Designing a minibinder against D-aminoacyl-tRNA deacylase

The target was D-aminoacyl-tRNA deacylase, with this sequence: MKIVIQRVSEASVAIEGEIVGAIQKGLLLLVGFGPEDGQEDVDYAVRKITQMRIFSDAEDKMNLSLLDIKGSILSISQFTLFANTKKGNRPAFTEAAKPEMASQLYEQFNQALSAFCPLERGVFGADMKVSLVNDGPVTIILDTKNR

The starting design was a 94-residue minibinder: GAEEEAIIADFKAKMAELAALSEAGELPDNGIQIYLQLMIDLVDKMHALYADEPGEPDVIIERGKQSLKYTNTPDGRNPQFSLKKQPIRVRVRR

Backbone model:
């Protein structure tokens, strides 16, 4: 399971010109699932995202978590995170989970996160226009297979 | 260490090349895929470098403030994605 985590002052997602999700300060997540992902990967990702200290305190040190600042999440499915571009000029997506499995894990992931903070989301498999303003900016990449 | 610094320098060079292509209007339609993969590759290399240590290192990528807009499509194409050249700092927090 791979996640691109971006610290934002605001973010939104639009489908066919209509905003379907929007947040203020918090995290934008781009989330992709591999064929060997399961509940253990989801649990690790939820724990890391909610507990990781990447928000600045009053002394401008990254000592605060998403929960400490009462931030929100915008969750966006991105299967293209499993692209292989190391050989050739065309990415290959053969290492991504099948859509049915990825959709189920995405729902489990979002439901678990929503227990901790307000969560907005896109629609799995839709063409989504994502807009964000980076805060910092701070970007973190999680790979649940590198723990 | 020298190996960590070499990994960071290679990442910065590739990001600068990608930003230069974007500013010249020559960024491929899959430019966001290349951008995301550069960040994934950096993190993978840092995790491999520190594989013998307990815990996962935090790889923090800091760039200047930037508004980003892109279309998330099933085929990974995003012709609206663009980057500007900006200073990049990479911190590895262990």
């Amino acid at each position: 399971m791979k996640i691109v985590i971006q610290r934002v002052s605001e973010a939104s997602v639009a489908i066919e010109g209509e905003i379907v999700g929007a947040i203020q300060k918090g995290l934008l997540l781009l989330v992709g699932f591999g064929p060997e992902d399961g509940q253990e990967d989801v649990d690790y990702a939820v724990r890391k995202i909610t507990q990781m200290r990447i928000f600045s305190d009053a002394e401008d040190k990254m000592n605060l978590s998403l929960l400490d600042i009462k931030g929100s999440i915008l969750s966006i499915s991105q299967f293209t995170l499993f692209a292989n571009t190391k050989k050739g000029n065309r990415p290959a997506f053969t290492e991504a989970a099948k859509p049915e499995m990825a959709s189920q894990l995405y729902e489990q992931f979002n439901q678990a996160l929503s227990a901790f903070c307000p969560l907005e989301r896109g629609v799995f498999g839709a063409d989504m226009k994502v807009s964000l303003v980076n805060d910092g900016p701070v970007t973190i990449i999680l790979d649940t297979k590198n723990r | 260490g020298a190996e960590e610094e070499a990994i960071i320098a290679d990442f910065k060079a590739k990001m600068a090349e990608l930003a230069a292509l974007s500013e010249a209007g020559e960024l491929p339609d899959n430019g966001i895929q290349i951008y995301l993969q550069l960040m994934i590759d950096l993190v993978d290399k840092m995790h491999a470098l520190y594989a013998d240590e307990p815990g996962e290192p935090d790889v923090i990528i800091e760039r200047g403030k930037q508004s980003l807009k892109y279309t998330n499509t099933p085929d990974g194409r995003n012709p609206q994605f663009s980057l500007k050249k900006q200073p990049i700092r990479v911190r590895v927090r262990r």

All structures and binding effects described here were computed, not measured.

Round 1 tried R63Q+Y70F, which came out ahead of the starting design in the prediction and became the running best. The binder's Arg63 had only grazed the target, whereas Gln63 made a backbone hydrogen bond with the target's Pro137. Phe70 kept the tyrosine's backbone bond to the target's Val130 and its packing on Leu30 and Val130, though not on Leu132. A ring without a hydroxyl may suit these nonpolar neighbors, but either swap could have supplied the gain.

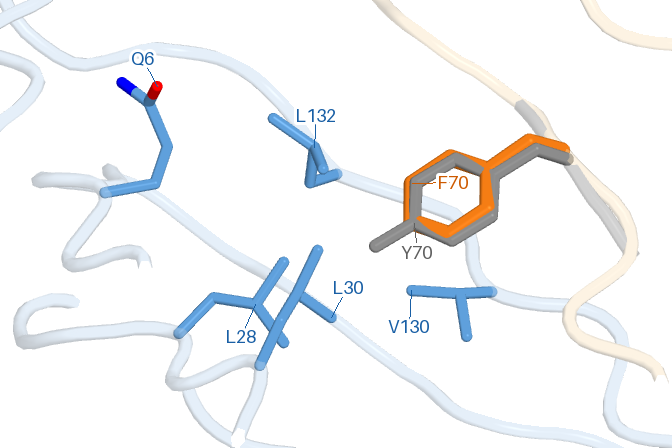
Y70F near the target's Leu28, Leu30, Val130 and Leu132, with the old side chain gray, the new one orange and target residues blue. These views use one predicted model apiece and draw its polar contacts as dashes; the text counts only contacts that most of the models share.

In round 2, L36S+E56Y+L68A+R93N ranked far lower and was dropped. The binder's Leu36 had packed on the target's Val4, Leu30 and Leu81, and Leu68 on Leu132, while Glu56 and Arg93 had hydrogen-bonded to the target's Tyr44 and Arg53 backbone, respectively. The variant could not be placed reliably on the target, so its contacts were unknown. Shrinking two leucines plausibly removed much hydrophobic packing.

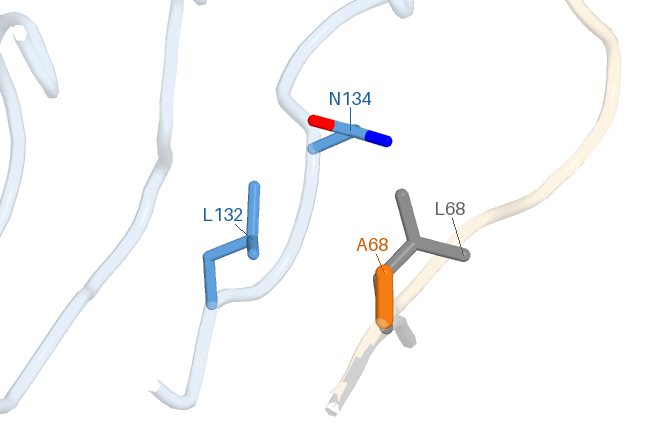
L68A beside the target's Leu132 and Asn134.

Round 3 brought G64P+K69E+T71D+T73N, which was predicted to bind more tightly and was kept. The binder's Lys69 had simply rested on the target's Ser131. Glu69 hydrogen-bonded to it and formed a salt bridge with the target's Lys129, so the charge reversal may have helped. The binder's Pro64 and Gln66 also gained backbone hydrogen bonds to the target's Asn134. Contacts at binder positions 71 and 73 were unchanged.

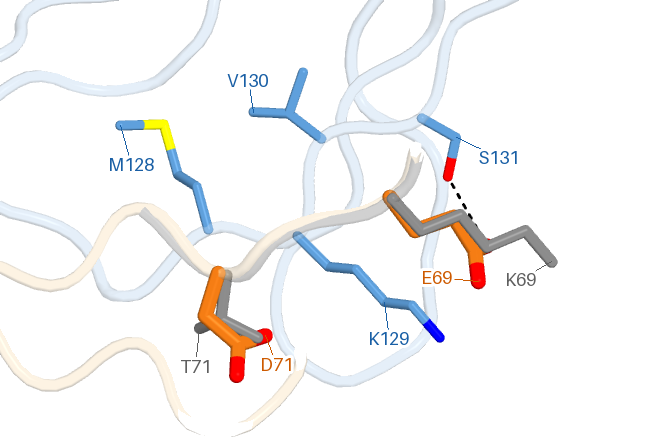
K69E+T71D with the target's Met128, Lys129, Val130 and Ser131.

E53D+P57I, in round 4, ranked higher and was carried forward. Neither binder loop position had a lasting target contact before or after. Nearby, however, the binder's Glu56 gained a salt bridge with the target's Lys48. Removing the rigid proline may have let the loop settle differently, though the contacts gave no direct explanation.

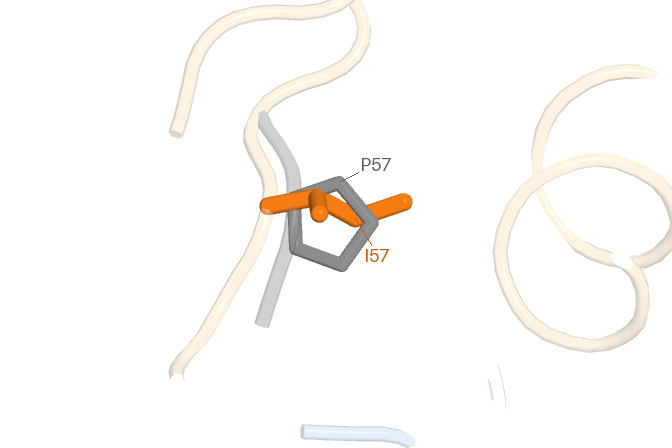
P57I, with no target residue close enough to be drawn.

Round 5 tested E56Y+D58I, which was expected to be a weaker binder and was set aside. Both binder acids had formed salt bridges with the target's Lys48, and Glu56 had also bonded to Tyr44. Tyr56 instead packed on the target's Asn146, and Ile58 made a backbone bond with Ile141. These apparently did not make up for leaving Lys48 without either partner, and the binder's Ile60 also lost its packing on the target's Ile140.

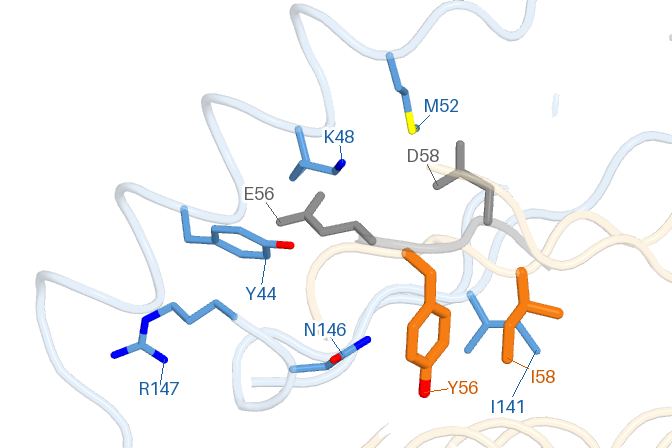
E56Y+D58I near the target's Tyr44, Lys48, Ile141 and Asn146.

With I32F+I40V+V43A, round 6 came out ahead in the prediction and gave a new running best. All three swaps lay in the binder's second helix. Phe32 reached the target's Leu30, where isoleucine had made no steady contact. Val40 packed on the target's Lys2, which Ile40 had only brushed, and Ala43 kept the valine's contact with Ile141. Smaller side chains may have seated the helix better, although the binder's Leu36 lost contact with the target's Val4.

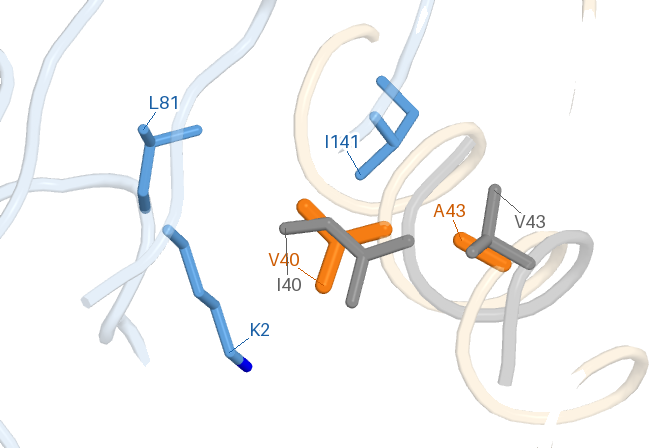
I40V+V43A facing the target's Lys2, Leu81 and Ile141.

Round 7, E56I+E69Y, ranked about level with the running best and was not adopted. The binder's Ile56 kept the packing on the target's Arg147 but gave up the bonds to Tyr44 and Lys48. Tyr69 packed on the target's Lys129 and Ser131 without the glutamate's hydrogen bond. A new salt bridge from the binder's Asp44 to the target's Lys2 may have compensated, and the binder's Asp58 was still available to Lys48.

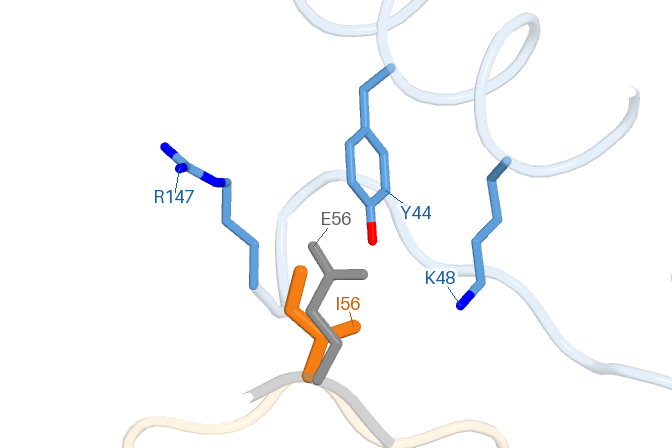
E56I with the target's Tyr44, Lys48 and Arg147.

In round 8, L36M+M39I+I60V was predicted to bind more weakly and was discarded. The binder's Met36 still packed on the target's Leu30 and Leu81, trading Gln78 for Val4. Ile39 lost the methionine's contact with the target's Ile141, and Val60 no longer packed on Ile140. Shorter reach at these two binder positions was a plausible cost.

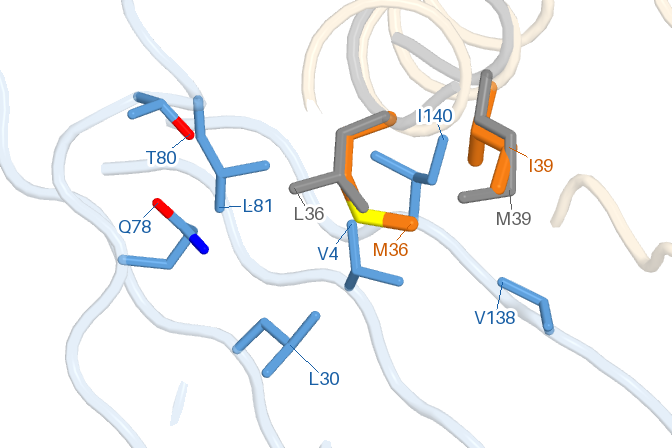
L36M+M39I among the target's Val4, Leu30, Gln78 and Leu81.

N30D+L36F+M39R+I60L followed in round 9 and ranked lower, leaving the running best in place. The binder's Phe36 packed on the target's Val4 and Leu30 but lost the leucine's contacts with Gln78 and Leu81. Arg39 still lay on the target's Ile141, putting a charge by a nonpolar side chain. Leu60 kept the contact with the target's Ile140, and binder position 30 stayed out of contact.

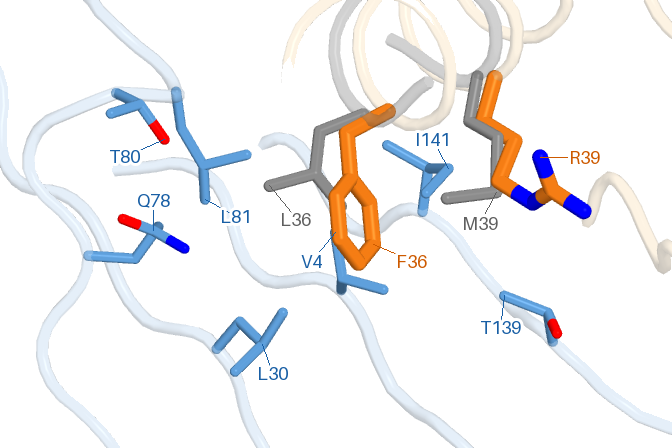
L36F+M39R near the target's Val4, Leu30, Leu81 and Ile141.

Round 10 paired M39R+E62D, which came out behind in the prediction and was dropped. Arg39 again packed on the target's Ile141, and Asp62 sat closer against the target's Pro137 than the glutamate had. With neither position losing a contact, the cause was unclear. An uncharged, flexible methionine may simply fit this surface better than arginine.

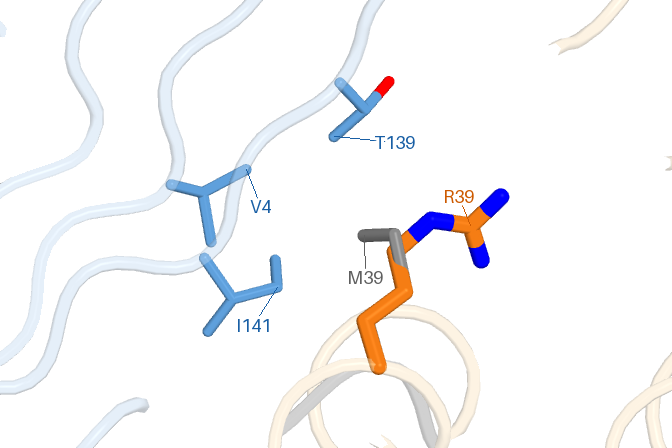
M39R beside the target's Val4, Thr139 and Ile141.

For F32L+D58N, in round 11, the prediction was essentially unchanged, and the running best stayed. The binder's Leu32 lost the ring's packing on the target's Leu30, while Asn58 replaced the salt bridge to Lys48 with a hydrogen bond. This suggested that neither the ring nor this charge was essential, at least with the binder's Glu56 present.

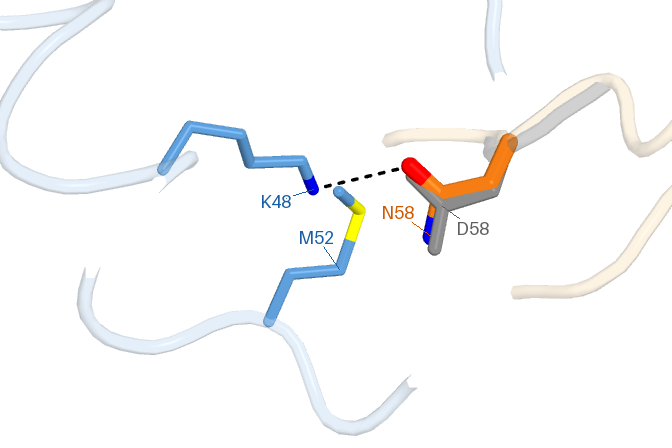
D58N with the target's Lys48 and Met52.

Round 12 combined M39I+I60S, which was expected to be a weaker binder and was not kept. This time the binder's Ile39 did pack on the target's Ile141, but the small, polar Ser60 only skimmed Val138, Thr139 and Ile140. As in round 8, losing the packing on the target's Ile140 may have hurt, though both rounds also replaced the binder's Met39.

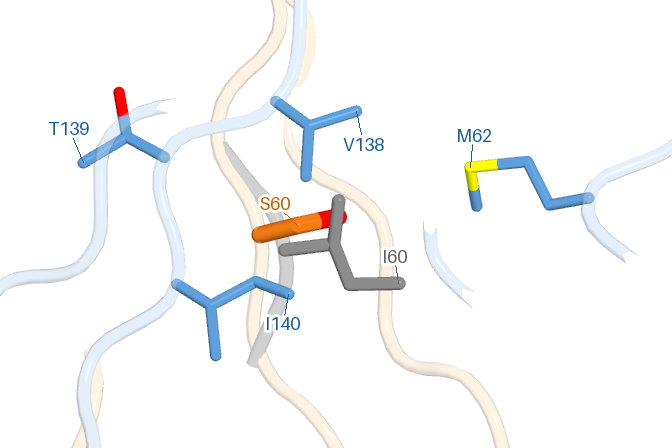
I60S near the target's Val138, Thr139 and Ile140.

In round 13, P64S+L68I+N73K ranked about the same and was not taken up. The binder's Ile68 preserved the leucine's packing and backbone bond with the target's Leu132. Lys73 turned a packing contact with the target's Asp127 into a salt bridge, while Ser64 lost the backbone bond to Asn134. The gain and loss may have cancelled.

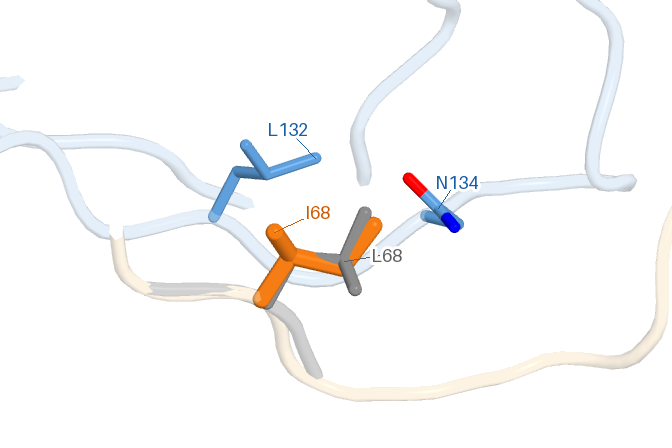
L68I alongside the target's Leu132 and Asn134.

E56L+F70Y+Q80R+R93A, in round 14, was predicted to bind more weakly and was set aside. The binder's Leu56 offered packing but no polar bonds to the target's Tyr44 and Lys48, and Ala93 lost the hydrogen bond to the target's Arg53 backbone. Tyr70 matched the phenylalanine's contacts, and Arg80 pressed on the target's like-charged Lys129. The binder's Pro64 and Gln66 also lost their bonds to the target's Asn134. New bonds elsewhere apparently fell short of offsetting these changes.

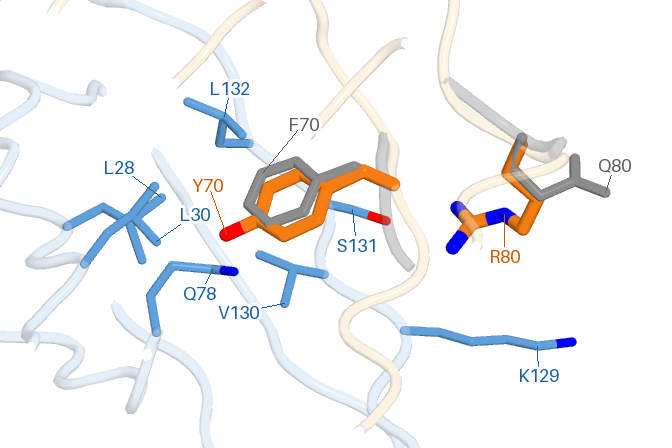
F70Y+Q80R near the target's Leu30, Lys129, Val130 and Leu132.

Round 15 tried L36F+M39E, which came out far behind in the prediction and was discarded. As in round 9, the binder's Phe36 gained the target's Val4 and lost Gln78 and Leu81. Glu39 remained against the target's Ile141, where shielding a carboxylate from water was probably costly. The binder's Glu56 also lost its hydrogen bond to the target's Tyr44.

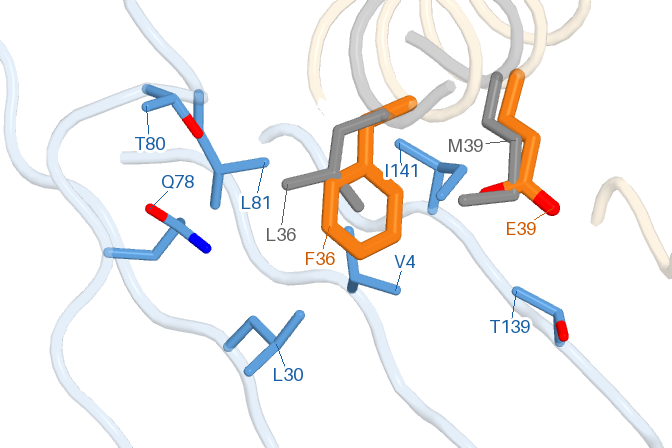
L36F+M39E facing the target's Val4, Leu30, Leu81 and Ile141.

In round 16, K65R+N78S ranked higher and was kept. The binder's Lys65 had packed on the target's Val133, whereas Arg65 only brushed Asn134 and Pro137, and binder position 78 had no steady contact either way. Any benefit seemed indirect: the binder's Gln63 regained its backbone bond with the target's Pro137, and Phe70 added packing on the target's Leu28 and Leu132.

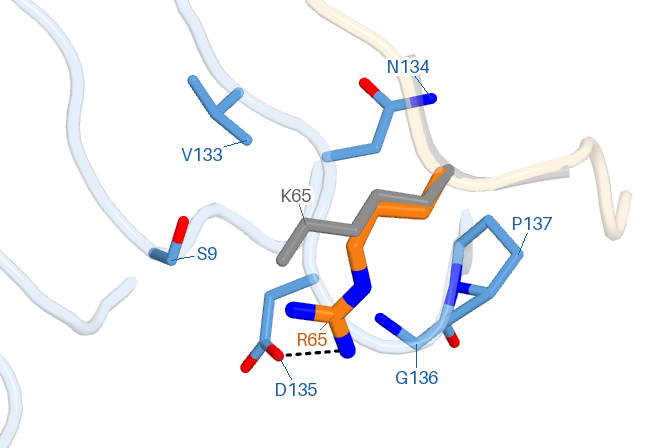
K65R near the target's Val133, Asn134 and Pro137.

That design was the best overall. It carried the swaps of rounds 1, 3, 4, 6 and 16, had a confidently modelled interface, and was predicted to bind far more tightly than the start.

Its sequence was: GAEEEAIIADFKAKMAELAALSEAGELPDNGFQIYLQLMVDLADKMHALYADDPGEIDVIIEQPRQSLEFDNNPDGRSPQFSLKKQPIRVRVRR

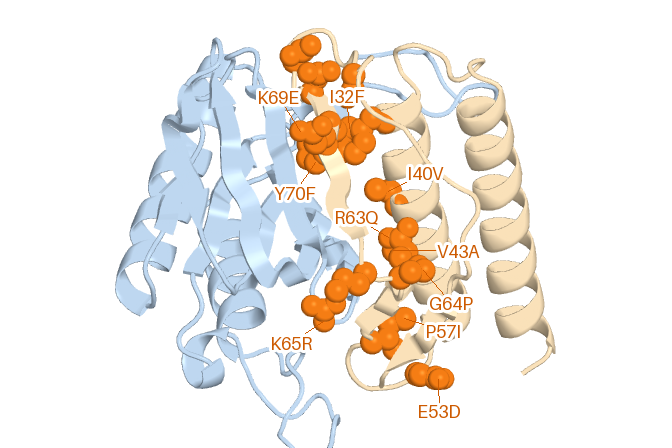
The final complex, with the target pale blue, the binder pale orange and side chains that differ from the start as orange spheres.

Overall, the predictions favored backbone pairing with the target at Met128, Val130, Leu132, Asn134, Pro137 and Thr139, supported by nonpolar side chains. These were the binder's Phe70 against the target's Leu28, Leu30, Val130 and Leu132, leucine or isoleucine at binder position 68 against Leu132, and the binder's Ile60 against Ile140. On the binder's helix, they favored Leu36 against the target's Leu30 and Leu81, Met39 against Ile141, and small residues at positions 40 and 43.

Among polar contacts, the favored designs kept an acid at binder position 56 or 58 for the target's Lys48, and the binder's Arg93 for the target's Arg53 backbone. The changes to avoid were removing both acids, shrinking the binder's Ile60, and replacing its Leu36 or Met39, above all with an aromatic at 36 and an acid at 39 together. Every swap was tested alongside others, so these preferences remained inferences.